The target is a UPF0033 domain-containing protein from the Terrabacteria group, a small protein whose family is related to the sulfur-transfer protein TusA. The binder is a nanobody, a single antibody domain that reaches its target mainly through three loops, CDR1, CDR2 and CDR3. Residues in both chains are numbered sequentially from the first one shown, not by an antibody scheme.

Target sequence: MQIVDARGLSCPEPAMMAYDALEEFPNEPVKILVSNATSKVNVSEVARRKRREVTVERDGDDFVIIVQ

Starting nanobody: QVQLQESGGGLVQAGGSLRLSCAASGNTDSIDAVGWYRQAPGKEREFVAGIAGESISYADSVKGRFTISRDNAKNTVYLQMNSLKPEDTAVYYCAALSLVEVQKYWGQGTQVTVSS

In silico complex, binder last:
Amino acid sequence: MQIVDARGLSCPEPAMMAYDALEEFPNEPVKILVSNATSKVNVSEVARRKRREVTVERDGDDFVIIVQ
Amino acid sequence: QVQLQESGGGLVQAGGSLRLSCAASGNTDSIDAVGWYRQAPGKEREFVAGIAGESISYADSVKGRFTISRDNAKNTVYLQMNSLKPEDTAVYYCAALSLVEVQKYWGQGTQVTVSS
């Protein structure tokens, strides 16, 4: 599973990182870590638009987005 | 399709200023985010600044010196670069992300050279 740590970063940087990771690993699970709800929404939208299955979990104040 | 064109690069003395422009054409309504990246010789391309709606992000190395802004009437994003350092020497690229098209578009780049 590939891991993208975008915690502490502001919009739009996490969404751009997510896009790049999903382009590089189109057939492999990717875990994306973000620190705010706006980034969670935008990263999830990137993954959904790429037709990937998205699961979102909480880790304290952070969000863990699992893309399969 | 979206096309991006950077401009405003050049040679400037340390401590000087430049303003880069990234003009978008084509299906510009589909653009959700615009970012500036840079690549110095022998280094990886790195994020500099980005804008999406009212949200703005800067790399730590440029905070307080660079300002990103947008003119929607001209479909253009600007990068105002103040207090330039030799370390800022790089080719600067703009990139646009479209969620509807699931596509990231890149400009051809503009050279910024900061002399000491």

The site combines a short loop, Ser10, Cys11 and Pro12, with helical residues from two stretches of the target. The first stretch supplies Glu13, Ala15, Met16, Tyr19, Asp20 and Glu23; the second supplies Asn42, Glu45, Val46, Arg49 and Lys50. It is a mixed surface, with greasy patches at Met16, Tyr19 and Val46 set among acidic and basic side chains.

In the starting pose, CDR2 of the nanobody lay over the target's loop, with binder Ala52 against Pro12, Ser55 against Cys11, and Ser57 against Ser10 and Glu13. CDR3 covered the helices. There, binder Leu97 sat on Met16 and Tyr19, Leu99 on Glu45 and Val46, Val102 beside Arg49 and Lys50, and Lys104 beside Tyr19 and Asp20. Binder Ala33, Tyr37 and Phe47 completed the contact surface against Pro12, Met16 and Glu13 respectively.

Nobody has measured binding for these designs: the poses and the effects described here all come from a model that predicts structure.

## Ser57Gly

The first variant carried Ser57Gly in CDR2, and the modelled interaction was essentially unchanged, so the starting design remained the current lead. Ser57 had rested on target Ser10 and hydrogen-bonded to Glu13. Glycine has no side chain to do either, but its backbone formed a hydrogen bond with the backbone of Cys11. That new bond may have offset what was lost.

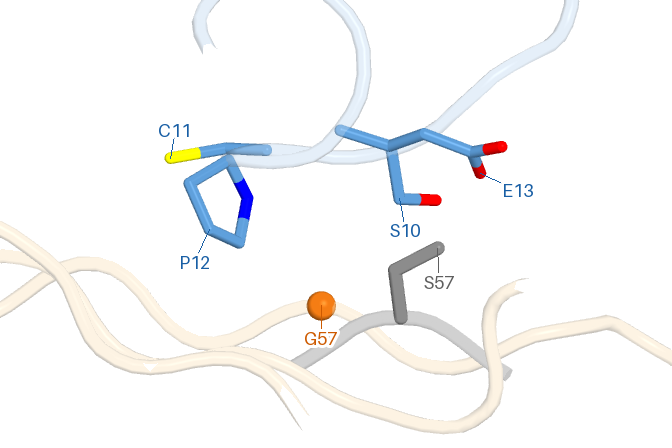
Close-up of Ser57Gly, with the old side chain in gray, the new residue in orange and target residues Ser10, Cys11, Pro12 and Glu13 in blue. Only one of the repeated predictions is pictured each time, with dashes for its possible hydrogen bonds; the text goes by what most predictions agree on, which may be fewer bonds.

## Ser55Tyr/Lys104His

This variant joined Ser55Tyr in CDR2 to Lys104His in CDR3. By the model it was far less likely to bind, and the current lead stayed as it was. Before the change, Ser55 touched Cys11, while Lys104 packed against Tyr19, formed a salt bridge with Asp20 and hydrogen-bonded to Tyr19 through its backbone. The variant gave no placement reliable enough to read new contacts from. Histidine is usually a weaker positive charge than lysine, which may have cost the Asp20 pairing, but the two mutations cannot be separated here.

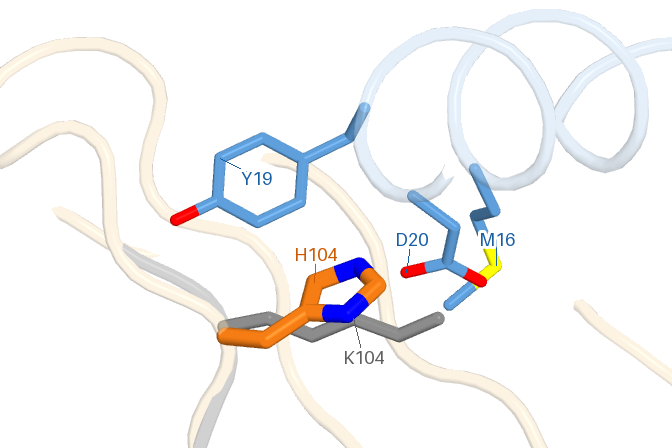
Close-up of Lys104His, with target residues Met16, Tyr19 and Asp20.

## Leu99Val

Leu99Val, in CDR3, left the predicted binding about where it had been, and the current lead was kept. Leu99 had packed on target Glu45 and Val46. Valine, one carbon shorter, kept both neighbours and also touched Arg49. Both side chains are greasy and of similar size, which probably explains why the exchange made so little difference.

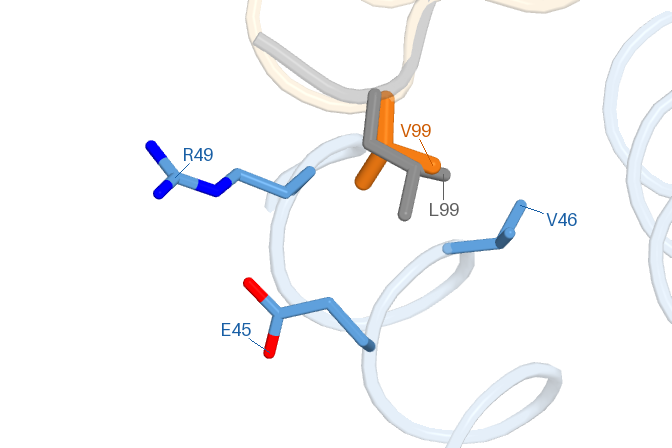
Close-up of Leu99Val, with target residues Glu45, Val46 and Arg49.

## Gly35Ala

Gly35Ala placed a methyl group at the edge of CDR1, and the variant was more likely to bind, by the model. It became the current lead. The contacts do not explain the gain. Residue 35 grazed Met16 both before and after, and the pose even lost the backbone hydrogen bond from Val102 to Tyr19. Alanine is less flexible than glycine, so a steadier nanobody backbone is one possible reason, though nothing at the interface shows it.

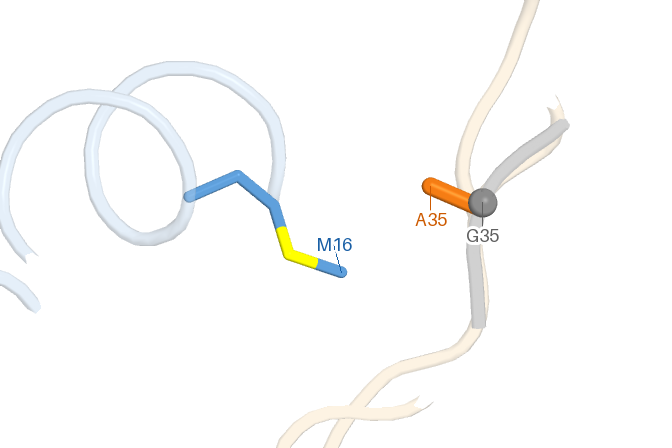
Close-up of Gly35Ala, with target residue Met16.

## Ile51Gly/Ser55Leu

Two CDR2 mutations, Ile51Gly and Ser55Leu, were made together on the Ala35 lead. The modelled interaction got weaker, and the lead did not change. Residue 51 made only slight contact with Pro12 in either form, and Leu55 still packed on Cys11 as Ser55 had. The losses appeared nearby: Ala52 no longer packed on Pro12, and Leu99 let go of Glu45. Glycine's flexibility or leucine's extra bulk could have shifted the loop, and this pair does not show which mattered.

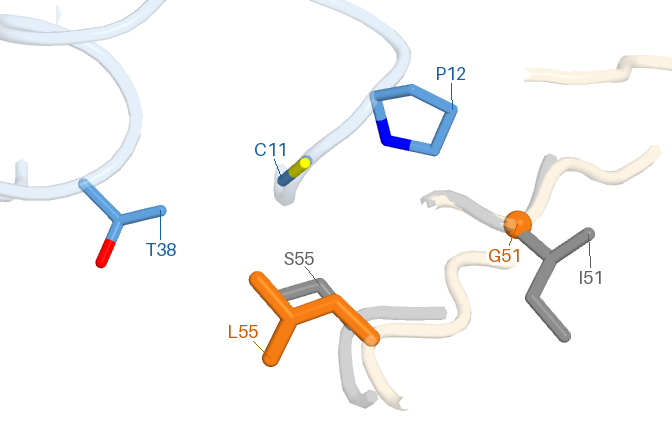
Close-up of Ser55Leu and Ile51Gly, with target residues Cys11, Pro12 and Thr38.

## Ser57Asn

Ser57Asn put a larger polar side chain at a CDR2 position already tried as glycine. This variant was far less likely to bind, by the model, and was not carried forward. In the current lead, the Ser57 side chain hydrogen-bonded to the backbone of Ser10 and to Glu13. Asn57 bonded instead to Ser10 and to the backbone of Cys11, losing Glu13, and Ala52 came away from Pro12. Glycine had also given up the Glu13 bond without a clear penalty, so the extra size of asparagine is a likelier cause than that lost bond alone.

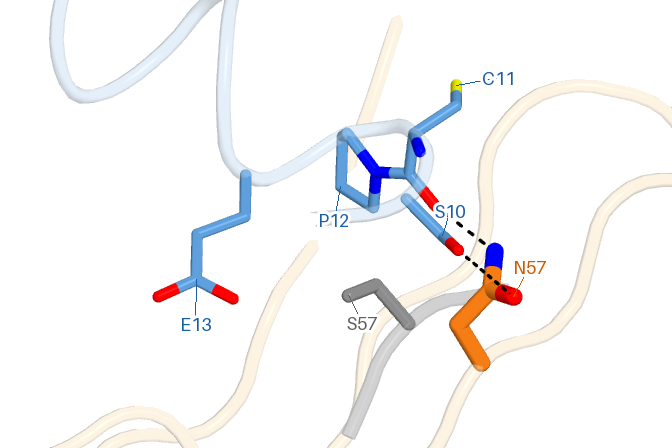
Close-up of Ser57Asn, with target residues Ser10, Cys11, Pro12 and Glu13.

## Ala52Lys/Gln103Lys

Here Ala52Lys in CDR2 was paired with Gln103Lys in CDR3. The modelled interaction got stronger, and this variant became the current lead, with both lysines added to Ala35. Ala52 had touched only Pro12; the longer Lys52 packed on Cys11, Pro12 and Asn42. Residue 103 stayed at the margin of Tyr19 before and after. The wider reach of Lys52 may have helped, but because the mutations came together, the gain cannot be assigned to either one.

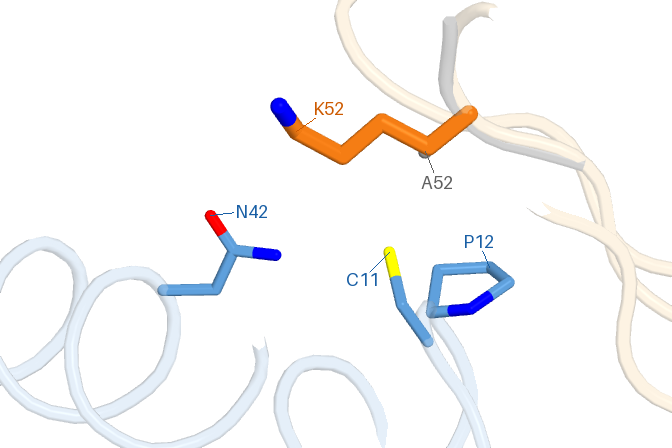
Close-up of Ala52Lys, with target residues Cys11, Pro12 and Asn42.

## Ala35Gly/Lys52Phe

This variant returned residue 35 to glycine and changed Lys52 to phenylalanine. It was far less likely to bind, by the model, and the current lead held. Lys52 had been lying across Cys11, Pro12 and Asn42, with Ala35 just reaching Met16. No trustworthy arrangement emerged for the new pair, so their contacts cannot be described. A broad, rigid aromatic ring may not fit where the slimmer lysine chain did, but the loss of Ala35 could also have contributed.

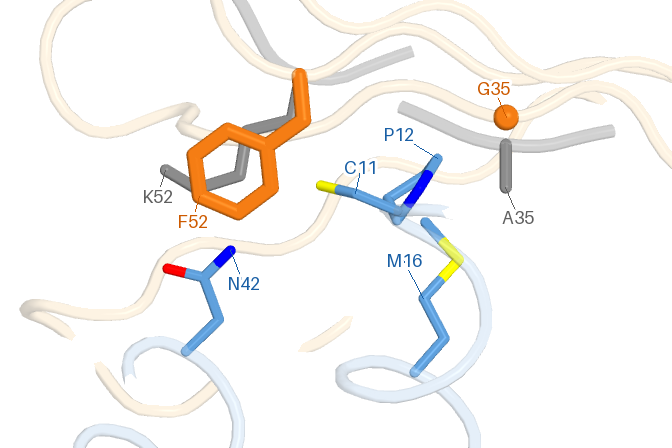
Close-up of Lys52Phe and Ala35Gly, with target residues Cys11, Pro12, Met16 and Asn42.

## Ile51Leu/Leu97Gln

Ile51Leu in CDR2 came with Leu97Gln in CDR3, and the predicted binding dropped sharply. The current lead was retained. Ile51 had only brushed Pro12, whereas Leu97 packed on Met16 and Tyr19, in the greasy part of the site. The model offered no dependable pose for the variant. Glutamine is polar and a poorer match for those neighbours, which makes it the more plausible source of the loss, although the pair leaves that unproven.

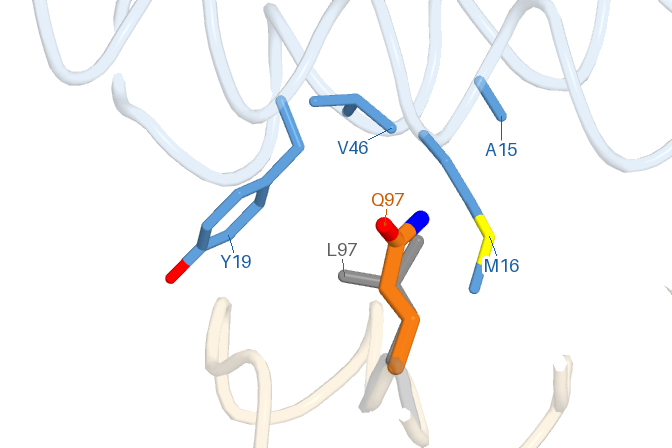
Close-up of Leu97Gln, with target residues Ala15, Met16, Tyr19 and Val46.

## Lys104His

Lys104His was now made alone, on the current lead. The variant was far less likely to bind, by the model, and the lead stayed in place. Lys104 had combined a backbone hydrogen bond to Tyr19, packing on the same residue and a salt bridge with Asp20. With histidine, the binder's placement was again too uncertain to interpret. The result shows that this mutation by itself was enough for a large predicted loss in this lead, perhaps because histidine is a less dependable positive partner for Asp20.

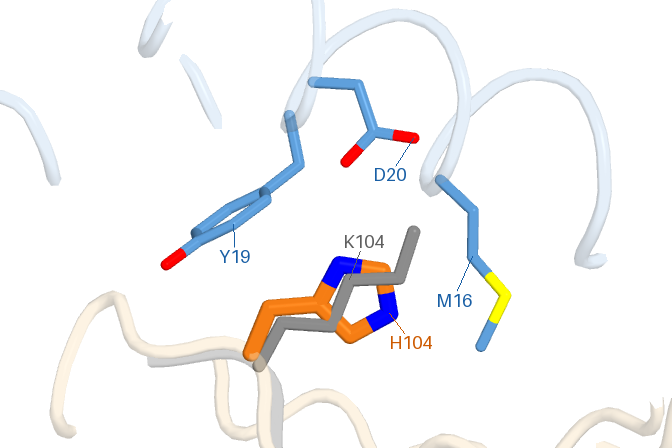
Close-up of Lys104His on the later lead, with target residues Met16, Tyr19 and Asp20.

## Leu97Glu/Lys104Glu

Two acidic residues entered CDR3 in this variant, through Leu97Glu and Lys104Glu. The modelled interaction became much weaker, and the current lead was unchanged. Leu97 had packed on Met16 and Tyr19, and Lys104 had paired with Asp20. The model found no firm pose for the replacements. Glu97 would bring charge to a greasy patch and Glu104 would bring a negative charge towards negative Asp20; either could be harmful, and their shares cannot be divided.

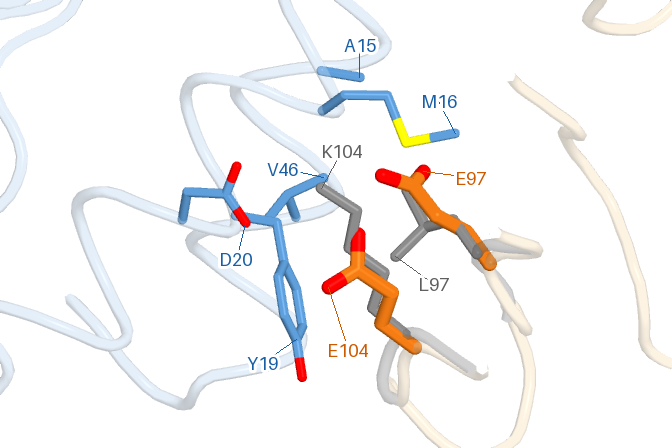
Close-up of Leu97Glu and Lys104Glu, with the variant laid onto the earlier design's pose and target residues Ala15, Met16, Tyr19, Asp20 and Val46.

## Leu99Ile

Leu99Ile rearranged a greasy CDR3 side chain without changing its number of atoms. The variant was more likely to bind, by the model, and became the current lead. Ile99 kept the packing of Leu99 on Glu45 and Val46. Around it, Leu97 gained contact with Ala15, and Val102 gained contact with Tyr19. The changed shape may have let the rest of the loop settle more closely, since the direct contacts of residue 99 were the same.

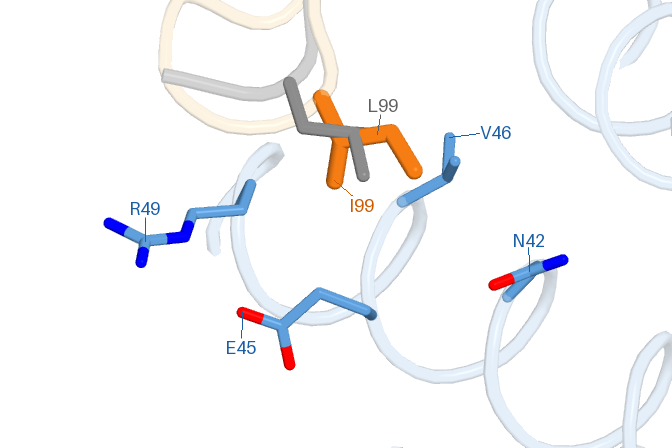
Close-up of Leu99Ile, with target residues Asn42, Glu45, Val46 and Arg49.

## Lys52Ala

Lys52Ala took CDR2 position 52 back to its original residue while leaving Lys103 in place. Predicted binding was about level with the current lead, which was not replaced. Lys52 had packed on Cys11, Pro12 and Asn42; Ala52 kept only Pro12. Meanwhile Ile99 picked up contact with Asn42, which may have made up for part of the loss. In this setting, the long lysine chain was not essential.

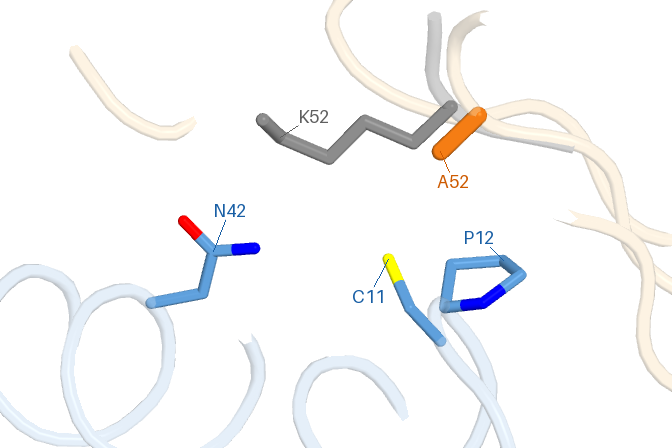
Close-up of Lys52Ala, with target residues Cys11, Pro12 and Asn42.

## Lys104Leu

Lys104Leu replaced the charged end of residue 104 with a greasy one. By the model the variant was far less likely to bind, and the lead was kept. Unlike the histidine variant, this one had a readable pose: Leu104 still packed on Tyr19 and kept its backbone hydrogen bond there, and Tyr37 even gained packing on Met16. What disappeared was the salt bridge with Asp20. That points to the positive charge as the important feature.

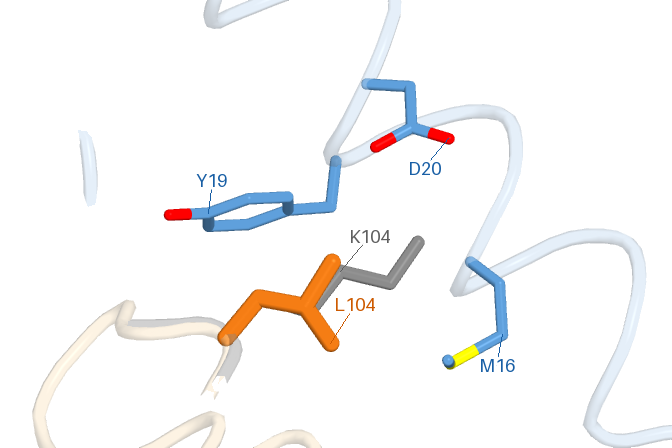
Close-up of Lys104Leu, with target residues Met16, Tyr19 and Asp20.

## Ser57Gly on the Ile99 lead

Ser57Gly was tried again, now on the lead containing Ala35, Lys52, Ile99 and Lys103. Once more, the model saw no meaningful difference, and Ser57 was retained. The serine side chain's hydrogen bonds to Glu13 and the backbone of Ser10 gave way to a backbone-to-backbone bond between Gly57 and Cys11. As before, one interaction may have compensated for the others.

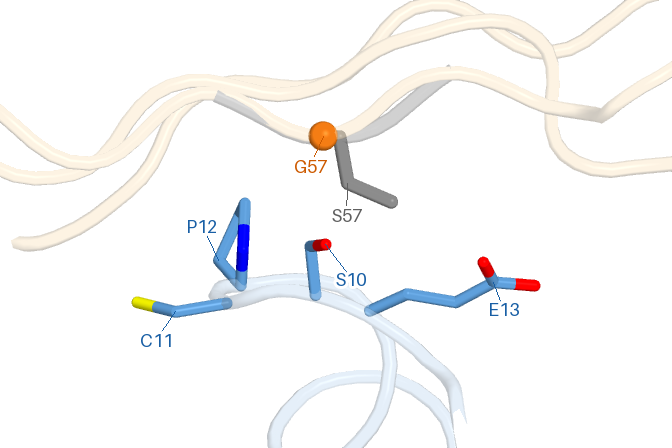
Close-up of Ser57Gly on the later lead, with target residues Ser10, Cys11, Pro12 and Glu13.

## Val102Asp

Val102Asp introduced a negative charge in CDR3. The modelled interaction got stronger, and the variant became the current lead. Val102 had packed on Tyr19, Arg49 and Lys50. Asp102 formed a salt bridge with Lys50 and a backbone hydrogen bond to Tyr19, although it also sat near the like-charged Glu23. Elsewhere, Tyr37 packed on Met16 and the backbone of Ile56 bonded to that of Cys11. The attraction to Lys50 probably outweighed the repulsion from Glu23.

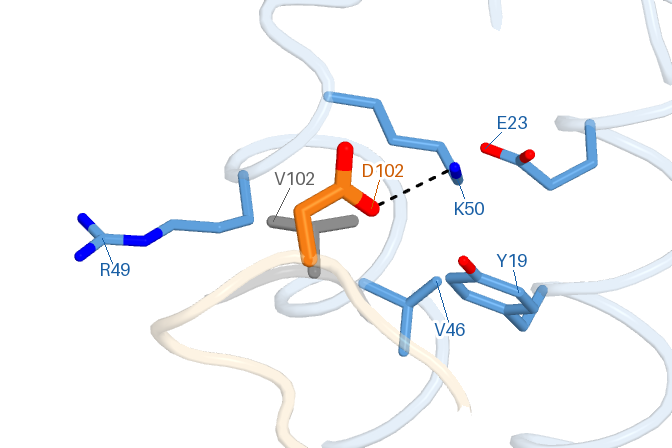
Close-up of Val102Asp, with target residues Tyr19, Glu23, Val46, Arg49 and Lys50.

## Asp102Glu

Asp102Glu kept the negative charge but lengthened the side chain by one carbon. The variant was far less likely to bind, by the model, and Asp102 stayed in the lead. Glu102 retained the backbone hydrogen bond to Tyr19 and packed on Arg49 and Lys50, yet the salt bridge with Lys50 was gone, as was Tyr37's packing on Met16. The added length probably disturbed the fit, so charge alone was not sufficient.

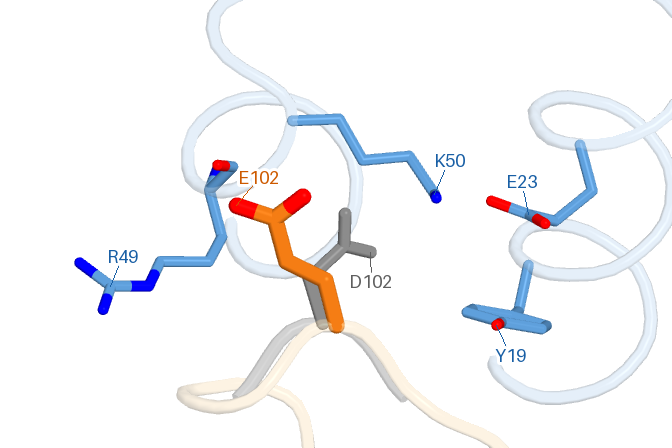
Close-up of Asp102Glu, with target residues Tyr19, Glu23, Arg49 and Lys50.

## The final design and what the target wants

The overall best was the Val102Asp variant, which carried Gly35Ala, Ala52Lys, Leu99Ile, Val102Asp and Gln103Lys relative to the start. By the model it was far more likely to bind than the starting nanobody, and its predicted interface was confident.

Final nanobody: QVQLQESGGGLVQAGGSLRLSCAASGNTDSIDAVAWYRQAPGKEREFVAGIKGESISYADSVKGRFTISRDNAKNTVYLQMNSLKPEDTAVYYCAALSIVEDKKYWGQGTQVTVSS

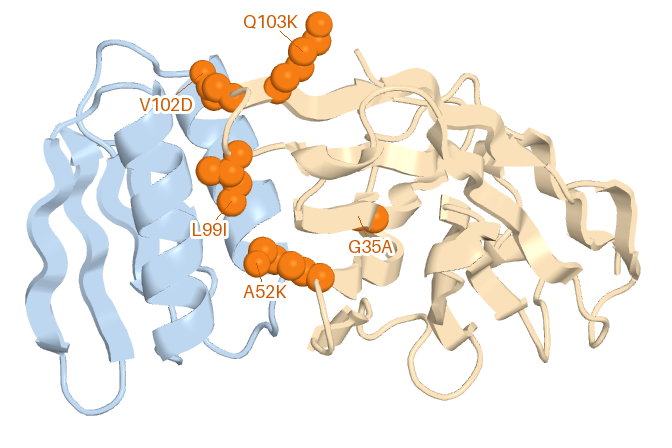
The whole final complex, with the target in pale blue, the nanobody in pale orange and the side chains that differ from the start shown as orange spheres.

The predictions favor a binder that presents a greasy centre flanked by well-placed charges. The clearest requirement is lysine at binder position 104, facing target Asp20 and Tyr19. Histidine and leucine each brought a large predicted loss on their own, and glutamate did so alongside a second mutation. Leucine's result suggests that packing on Tyr19 is not enough without the positive charge.

At position 102, the predictions favor a short acidic side chain that can pair with Lys50. Aspartate did better than valine, while glutamate did much worse than aspartate, so both charge and length appear to matter. At position 99, a medium-sized greasy residue suits Glu45 and Val46: valine matched leucine, and isoleucine improved on it in a later lead. Leucine at 97 fits Met16 and Tyr19, and polar or acidic replacements are best avoided, with the caution that both were tested only in pairs.

CDR2 should stay compact over Ser10, Cys11 and Pro12. Serine or glycine served at position 57, whereas asparagine was heavily penalized. Serine at 55 is the safer choice, though its larger replacements were never tested alone. Position 52 accepted either lysine or alanine in the later lead; phenylalanine did badly, but only together with the loss of Ala35. Alanine at 35 was favored over glycine for reasons the contacts leave open, and the separate value of Lys103 remains unknown.